# Changing a nanobody at the helical face of a hemerythrin-like protein

The target was a hemerythrin-like domain-containing protein from Yinghuangia, or possibly one domain of it: MEDVMATAEIRAIVESAARHADIDKALAEVQRKVAVDGGGARVGEAVGDLAAVLRADADHECRRIYPAVRRNVTGGCQLVAHGLRAHSYLSRCLDELAACPPHAPQYGTLLGNLRVAFRDHRSDHEERLFVRLRGACRGERRRSPSGQAGIPAPRAA

The starting binder was a 124-residue nanobody: QVQLQESGGGLVQAGGSLRLSCATSTHSSSIIAMAWFRQAPGKEREFVAVLLWSDGPTDYANSVKNRFTISRDNAKNTVYLQMNSLKPEDTAVYYCAAIFPTDGNGRTFMEINWGQGTQVTVSS

Structure prediction before any mutation:
Amino acid sequence: MEDVMATAEIRAIVESAARHADIDKALAEVQRKVAVDGGGARVGEAVGDLAAVLRADADHECRRIYPAVRRNVTGGCQLVAHGLRAHSYLSRCLDELAACPPHAPQYGTLLGNLRVAFRDHRSDHEERLFVRLRGACRGERRRSPSGQAGIPAPRAA
Amino acid sequence: QVQLQESGGGLVQAGGSLRLSCATSTHSSSIIAMAWFRQAPGKEREFVAVLLWSDGPTDYANSVKNRFTISRDNAKNTVYLQMNSLKPEDTAVYYCAAIFPTDGNGRTFMEINWGQGTQVTVSS
């Protein structure tokens, strides 16, 4: 049981990190297409590819990462809520970018906003949420059977 | 920084076997896990296998279960992917990944480094 849970958790983390790397590549590709094509149809294709990988990442995190965080991490519900807000914000940034003509003066700002939003999301997960989940699954967070008081995660009403 | 060096790819007939290797730099003793991913043309990079470094447990994608085995050399920081009963659908670039903690200003991070990839082509 322990080995299966730890292995499944590590697999989900590694799969999420792979998607994050693919999103960074897709963001860089949009940036590159804007610089080369000056707002041609190939920018639209690159934005479409970016949208697909962003949606896959959000879906994977909601299905495979966040349930484990809620169950196993002290304060996990708040970490998940923060991640879900980041997903919503990323979706809005993406919608704004996709709706903006690539030659419009604000396009660079919209792309920059999306890049910053994703960098923040990636950092929050890879530097905090995944670390916390990994620690909880390796038994860093031992609850009560040993007599050592672990403080239960609060339940908000 | 962990550096990854993959080898062992090549051309093989369906039903054949290949063994991939991924060597890590000798400077990291705190690797959490190592994994293999693959990417076929026009597809997303997909998970193949993972091995937890300290404990040894493994997990596999369903599509490769019972055909592929991830393992490590106890004397080296090297992971292997033994691929048996290869199918044309296994044709892809195979990537090694290492998951490790890193320190920055007194904080511990999880970092994932990727290899450059090695091509596996399975002919029918």
């Amino acid at each position: 049981m322990e080995d299966v849970m730890a292995t499944a958790e590590i697999r989900a983390i590694v799969e999420s990190a792979a998607r994050h790397a693919d999103i960074d590549k897709a963001l860089a590709e949009v940036q590159r297409k804007v610089a080369v094509d000056g707002g041609g149809a190939r920018v639209g294709e690159a934005v479409g590819d970016l949208a697909a990988v962003l949606r896959a990442d959000a879906d994977h995190e909601c299905r495979r990462i966040y349930p484990a965080v809620r169950r196993n991490v002290t304060g996990g519900c708040q970490l998940v809520a923060h991640g879900l807000r980041a997903h919503s914000y990323l979706s809005r940034c993406l919608d704004e970018l996709a709706a903006c003509p690539p030659h419009a003066p604000q396009y660079g700002t919209l792309l920059g906003n999306l890049r910053v939003a994703f960098r923040d999301h990636r950092s929050d997960h890879e530097e905090r949420l995944f670390v916390r989940l990994r620690g909880a699954c390796r038994g860093e967070r031992r609850r009560s059977p040993s007599g050592q008081a672990g403080i239960p995660a609060p339940r908000a009403a | 920084q962990v550096q990854l060096q993959e080898s062992g790819g090549g051309l093989v007939q369906a039903g054949g076997s290949l063994r991939l290797s991924c060597a890590t730099s000798t400077h990291s003793s705190s690797i959490i896990a190592m994994a293999w991913f693959r990417q076929a043309p026009g597809k997303e990079r997909e998970f193949v296998a993972v091995l937890l470094w300290s404990d040894g447990p493994t997990d596999y994608a369903n599509s490769v279960k019972n055909r592929f085995t991830i393992s490590r050399d106890n004397a080296k920081n090297t992971v292997y992917l033994q691929m048996n009963s290869l199918k044309p659908e296994d044709t892809a670039v195979y990537y090694c990944a290492a998951i490790f903690p890193t320190d920055g200003n007194g904080r511990t991070f999880m970092e994932i480094n990727w290899g450059q990839g090695t091509q596996v082509t399975v002919s029918s």

Numbering runs sequentially along each chain and follows no antibody scheme. All structures and outcomes here came from computational predictions evaluated at the interface, and none was measured.

## The site

The nanobody lay across two helical stretches of the target. On the one near the N-terminus, the binder's CDR2 met Thr7, Ile10 and Arg11, while its framework residues Phe37, Phe47 and Trp114 covered Arg11, Val14, Glu15 and Ala18. CDR3 touched Ile13, Val14 and Ala17 and reached across to Glu126, Glu127, Phe130 and Val131 on the other stretch. Ile32 of CDR1 rested against the target's Arg134.

Each variant was made from, and compared with, the best design up to that point, called the reference. All changes were in the binder.

## Ile112 to Thr

Ile112, in CDR3, packed against the target's Ala17. The Thr variant's predicted binding paralleled that of the reference, which stayed in place. The smaller, more polar side chain only grazed Ala17, and the binder shifted on the target. That contact apparently contributed little in this design, or the shift made up for it.

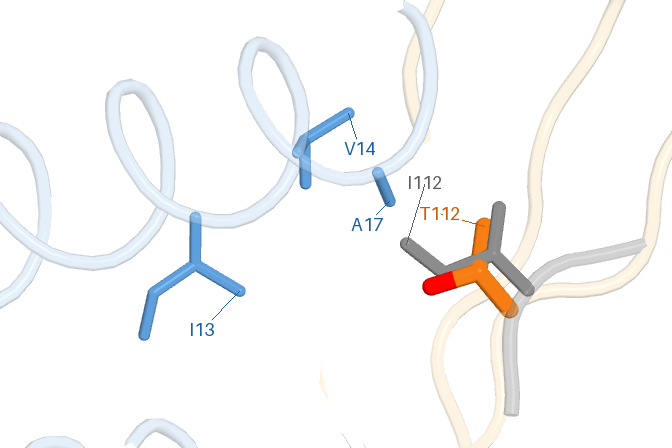
Ile112 to Thr beside the target's Ile13, Val14 and Ala17, with the old side chain gray, the new one orange and target residues blue. The close-ups each come from a single predicted structure, whose polar contacts are dashed; the text counts only contacts that most of the models share.

## Leu52 to Ile and Asp59 to Arg

In CDR2, Leu52 lay against the target's Ile10, while Asp59 touched Thr7 and formed a salt bridge with Arg11. Predicted affinity after the two changes stood far below that of the reference, and both were dropped.

The variant could not be placed reliably on the target, so it offered no new contacts to read. Putting a positive charge opposite Arg11 was a plausible cause, although the branching of Ile52 could also have contributed.

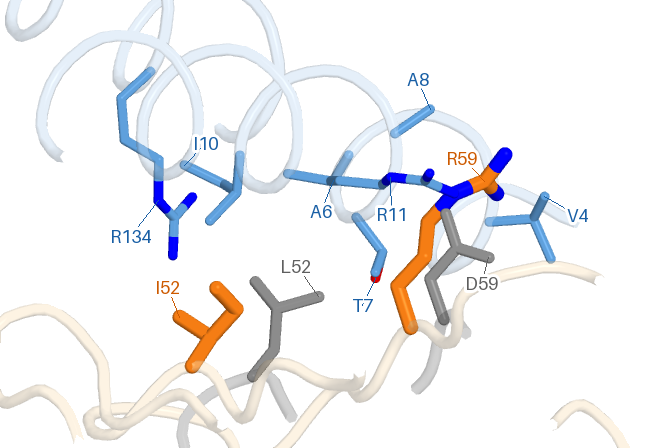
Leu52 to Ile and Asp59 to Arg near the target's Thr7, Ile10 and Arg11.

## Ser54 to Gly

Ser54, also in CDR2, just brushed the target's Arg138. The Gly variant was predicted to bind on par with the reference and was not kept. Gly54 made no lasting contact, suggesting that the serine side chain had added little.

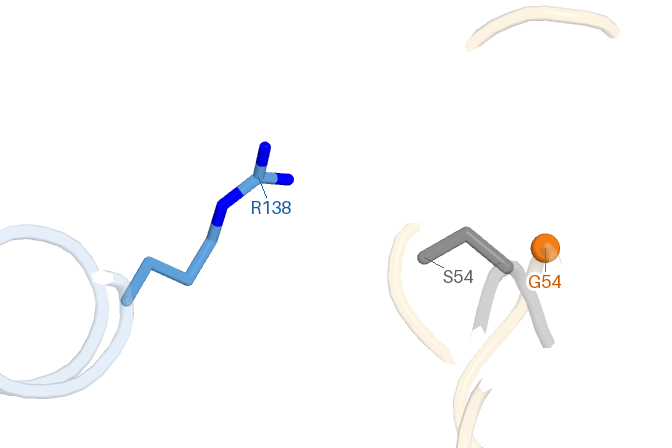
Ser54 to Gly with the target's Arg138.

## Asp59 to Ile

Here the binder's Asp59, which touched Thr7 and paired with Arg11 of the target, was changed alone. In predicted binding, the variant underperformed the reference by a wide margin and was discarded.

Again no dependable bound arrangement emerged. Isoleucine is uncharged, so repulsion was not needed for a large loss at this position. The likely lesson was that Arg11 needed a polar partner, a role that a carboxylate fills well and a hydrocarbon cannot.

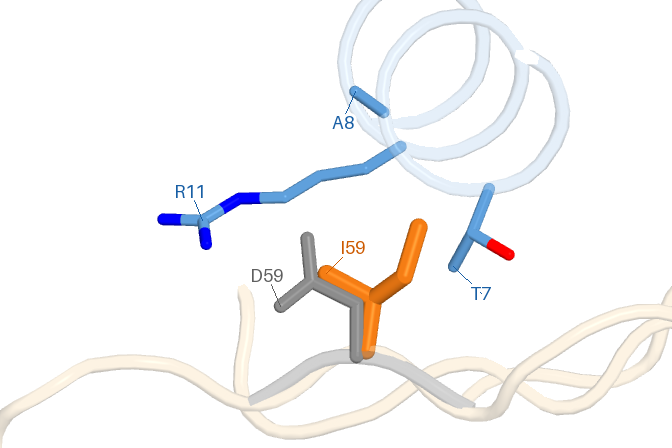
Asp59 to Ile, laid onto the reference's pose, with the target's Thr7, Ala8 and Arg11.

## Thr108 to Ser

Thr108, in CDR3, made glancing contact with the target's Glu127 and Val131. Computed affinity after the change stood level with that of the reference, so Thr remained. Ser108 still grazed Val131, and the missing methyl group seemed to matter little.

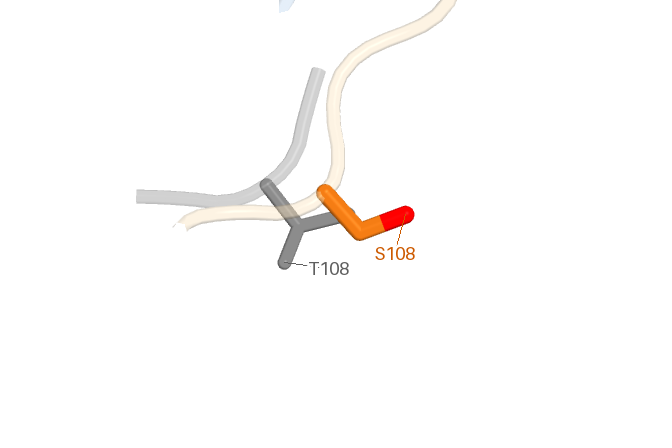
Thr108 to Ser, with no target residue close enough to be drawn.

## Pro101 to Phe

Pro101, in CDR3, had no steady contact with the target. The Phe variant's predicted binding was far stronger than that of the reference, and it became the new reference.

Phe101 packed against the target's Val131 and Arg134. Arginine has a long aliphatic stem beneath its charge, so both residues offered nonpolar surface, and covering it probably helped. Removing proline may also have freed the loop to settle differently.

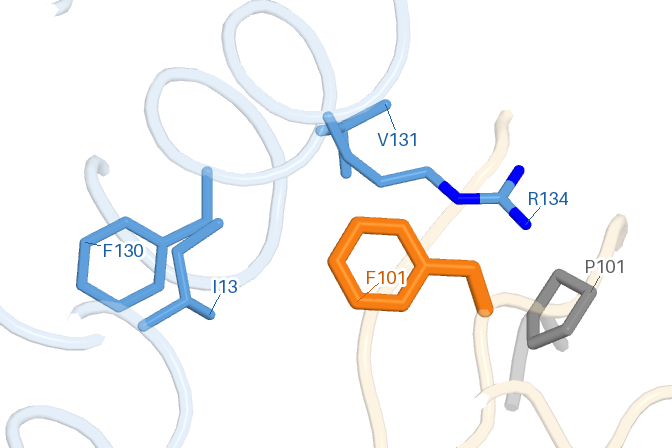
Pro101 to Phe among the target's Ile13, Phe130, Val131 and Arg134.

## Met110 to Arg and Ile112 to Val

In CDR3, Met110 packed on the target's Ile13 and made a backbone-to-backbone hydrogen bond with Glu126, while Ile112 sat on Ala17. The double variant was predicted to underperform the reference badly, and neither change was kept.

Arg110 lost both interactions and only skimmed Glu126. Val112 still packed on Ala17, and the binder's Trp114 gained contact with Ala21. Suspicion fell mainly on Arg110, a charge introduced into largely nonpolar surroundings, though it was not tested alone.

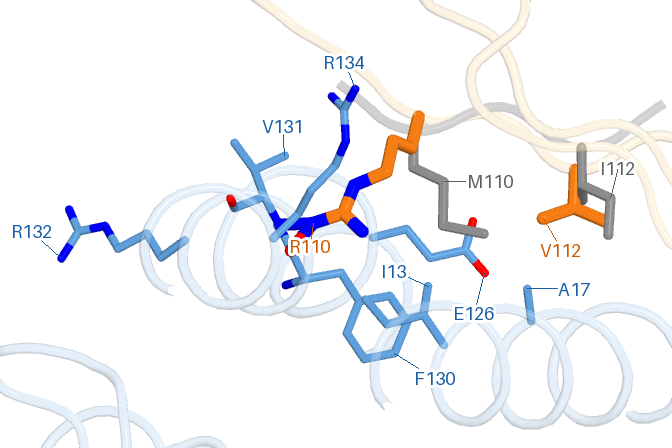
Met110 to Arg and Ile112 to Val with the target's Ile13, Ala17, Glu126 and Phe130.

## Phe101 to Leu and Ile112 to Leu

Phe101 lay on the target's Val131 and Arg134, and Ile112 on Ala17. Predicted affinity after both became leucine stood above that of the reference, so the pair was carried forward.

Leu101 only grazed Arg134, and Leu112 kept the Ala17 contact. The gains appeared elsewhere: the binder's Met110 now packed on Val131 and Arg134, and its Ile32 on Ile10. The interface may have settled more snugly, but the credit could not be divided between the changes. An aromatic ring at 101 was evidently not essential.

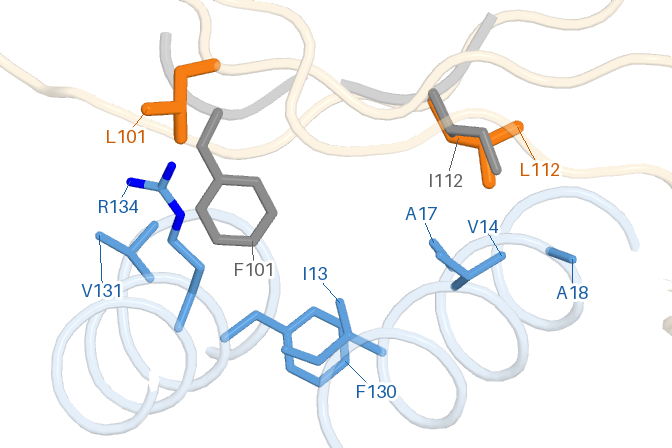
Phe101 to Leu and Ile112 to Leu near the target's Ala17, Val131 and Arg134.

## Val50 to Ile and Thr58 to Ser

In this reference, CDR2's Val50 lightly touched the target's Arg11 and Val14, and Thr58 lightly touched Thr7. The variant's modelled binding was on par with that of the reference, which was retained.

Ile50 packed against Ile10, Arg11 and Val14, while Ser58 still brushed Thr7. The fuller packing brought no clear net benefit, and the contacts did not show why.

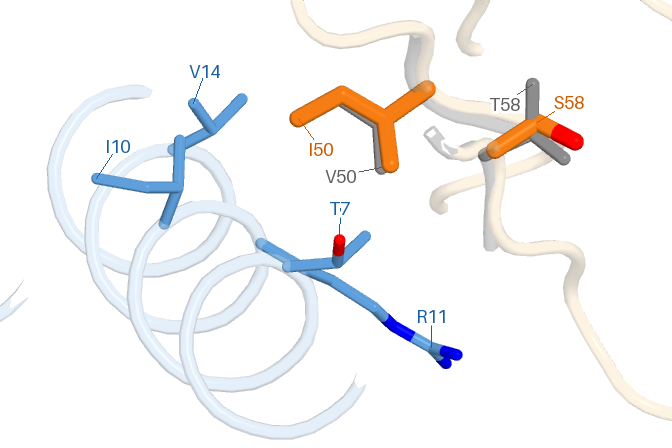
Val50 to Ile and Thr58 to Ser beside the target's Thr7, Ile10, Arg11 and Val14.

## Thr108 to Ser and Met110 to Tyr

Thr108 skimmed the target's Glu127 and Val131. Met110 held its backbone hydrogen bond to Glu126 and packed on Phe130, Val131 and Arg134. The variant's predicted binding fell far short of the reference's, and it was set aside.

Both new residues kept the same partners, although the binder's Ile32 lost Ile10. Because Ser108 had been neutral in an earlier design, Tyr110 was the likelier cause. A rigid ring may fit less comfortably than flexible methionine, but the contacts alone did not explain so large a drop.

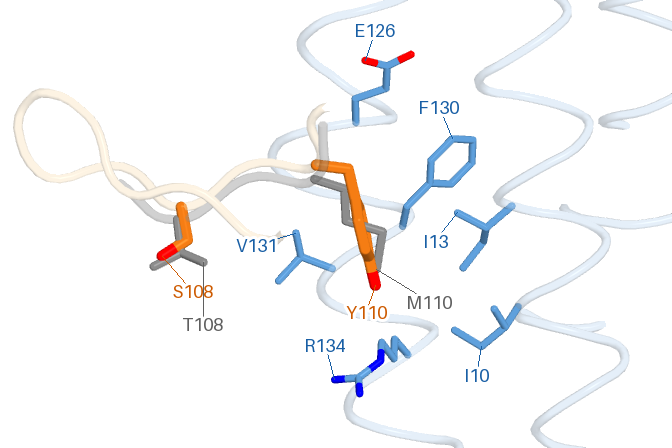
Thr108 to Ser and Met110 to Tyr with the target's Glu126, Phe130, Val131 and Arg134.

## Ile99 to Leu

Ile99, in CDR3, packed on the target's Val14. Computed affinity after the change stood above that of the reference, and this variant took its place.

Leu99 reached both Ile13 and Val14, and the binder's Leu112 gained contact with Ala18. Leucine has the same atoms as isoleucine but branches farther from the backbone, which probably suited this hydrophobic stretch of helix better.

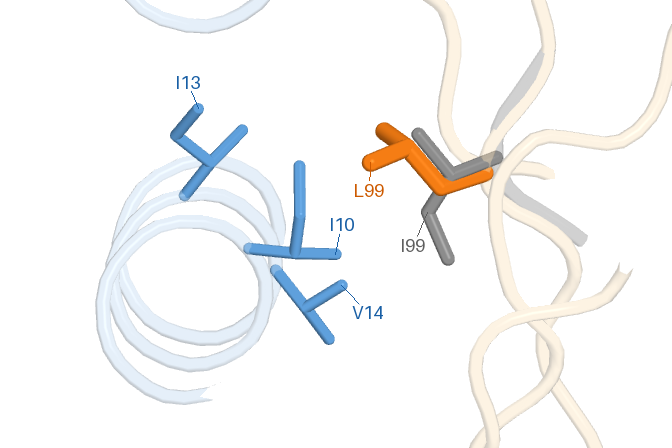
Ile99 to Leu against the target's Ile10, Ile13 and Val14.

## Thr108 to Tyr and Met110 to Trp

Thr108 still grazed the target's Glu127 and Val131, and Met110 still bonded to Glu126 while lying on Phe130, Val131 and Arg134. With both made aromatic, predicted binding was weaker than that of the reference, and the changes were dropped.

Tyr108 reached Ile151, Ala153 and Pro154 near the target's C-terminus. Trp110 packed on Ile13, Glu126, Phe130 and Arg134, kept the backbone bond and added a hydrogen bond to Phe130's backbone. However, the binder's Ile32 lost Ile10, and its Asp55 lost a salt bridge with Arg141. Accommodating the rings may have cost more elsewhere than it gained locally.

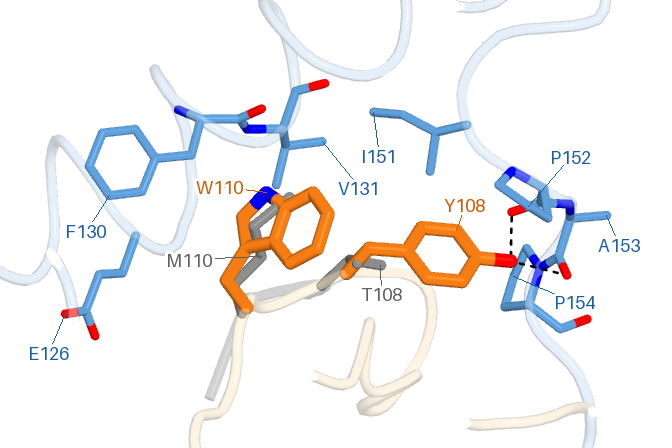
Thr108 to Tyr and Met110 to Trp with the target's Glu126, Phe130, Val131 and Ile151 through Pro154.

## Leu52 to Tyr and Asp59 to Asn

Leu52 packed on the target's Thr7 and Ile10, and Asp59 lay against Arg11 in a salt bridge. The variant underperformed the reference in predicted binding and was not adopted.

Tyr52 touched Ile10 and Arg141, while Asn59 stayed against Arg11 through a hydrogen bond. The binder's Ile32 lost Ile10, and its Leu99 lost Ile13. A neutral amide replacing only part of a charge pair would fit this milder loss than those with Ile or Arg at 59, but the bulk of Tyr52 could also have been responsible.

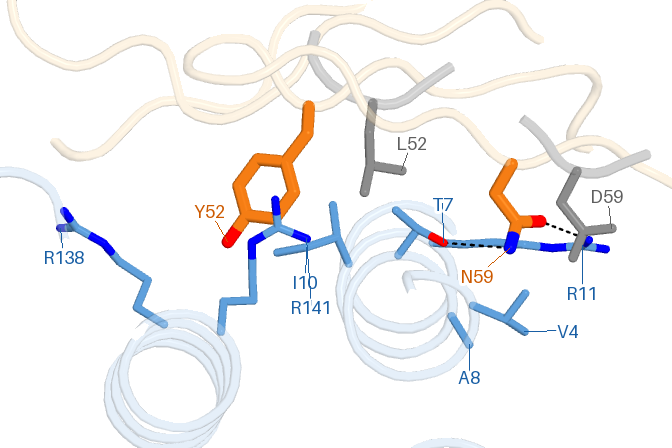
Leu52 to Tyr and Asp59 to Asn near the target's Thr7, Ile10, Arg11 and Arg141.

## Phe109 to Arg

Phe109, in CDR3, rested on the target's Glu127. Predicted affinity after the change stood level with that of the reference, so Phe stayed.

Arg109 packed on Glu126 and Glu127 and formed a salt bridge with Glu126, and the binder's Met110 regained Ile13. The new charge also sat close to the target's Arg122, so attraction and repulsion may have roughly cancelled.

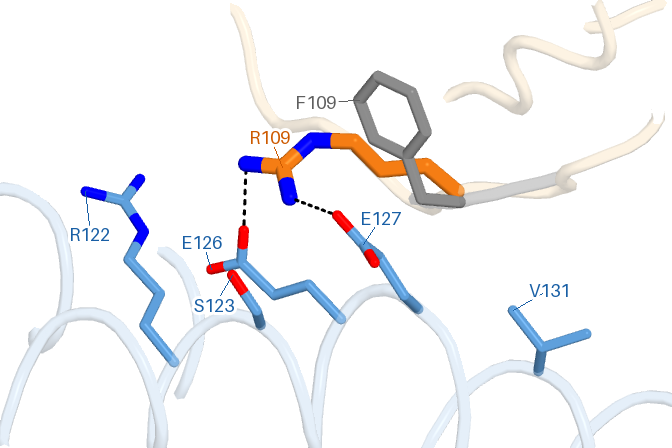
Phe109 to Arg among the target's Arg122, Glu126 and Glu127.

## Leu52 to Val

Leu52, lying on the target's Thr7 and Ile10, was changed alone this time. The Val variant's expected binding was on par with that of the reference, which was kept. Val52 maintained both contacts, so a shorter aliphatic side chain seemed sufficient.

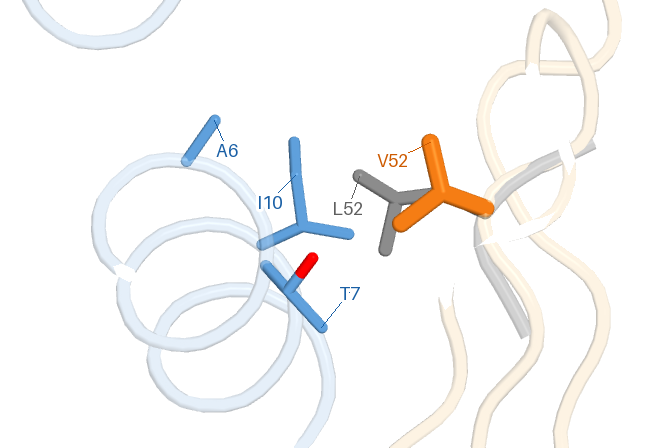
Leu52 to Val beside the target's Ala6, Thr7 and Ile10.

## What the target wanted from a binder

The best design carried Ile99 to Leu, Pro101 to Leu and Ile112 to Leu, all in CDR3. Its interface was modelled with confidence, and it was predicted to bind far better than the starting nanobody.

Its sequence was: QVQLQESGGGLVQAGGSLRLSCATSTHSSSIIAMAWFRQAPGKEREFVAVLLWSDGPTDYANSVKNRFTISRDNAKNTVYLQMNSLKPEDTAVYYCAALFLTDGNGRTFMELNWGQGTQVTVSS

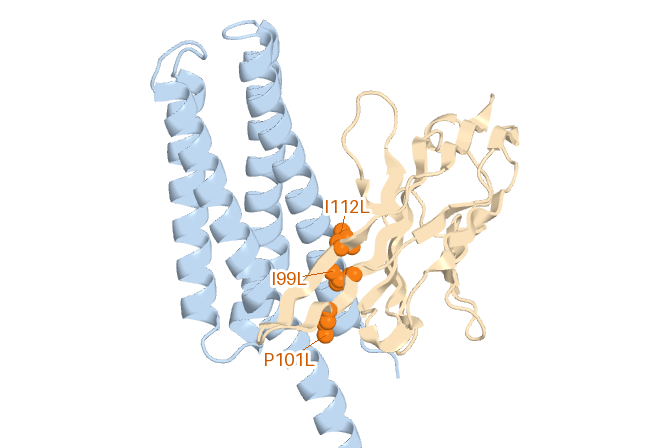
The whole final complex, with the target pale blue, the binder pale orange and side chains that differ from the start as orange spheres.

The predictions favored Asp at binder position 59, opposite the target's Arg11, and Met at 110, lying on Phe130, Val131 and Arg134 with its backbone bonded to Glu126. Every variant that replaced either fared worse, although only Asp59 was changed in isolation. The framework's Phe37, Phe47 and Trp114 continued to cover the N-terminal helix, and the binder's Arg45, Asp55 and Arg107 paired with Asp22, Arg141 and Glu127, but none of these binder residues was varied.

Improvement came from hydrophobic fit in CDR3. The predictions favored Leu at 99 against the target's Ile13 and Val14, and a nonpolar side chain in place of Pro at 101 near Arg134. The best combination paired Leu101 with Leu112, which lay over Ala17 and Ala18. Positions 50, 54, 58 and 108 tolerated small changes, 52 accepted Leu or Val, and 109 accepted Phe or Arg.

The predictions argued against removing or reversing the charge at 59 and, less directly, against charged or aromatic side chains at 110. They also gave little reason to prize an added contact when it came at the expense of existing ones.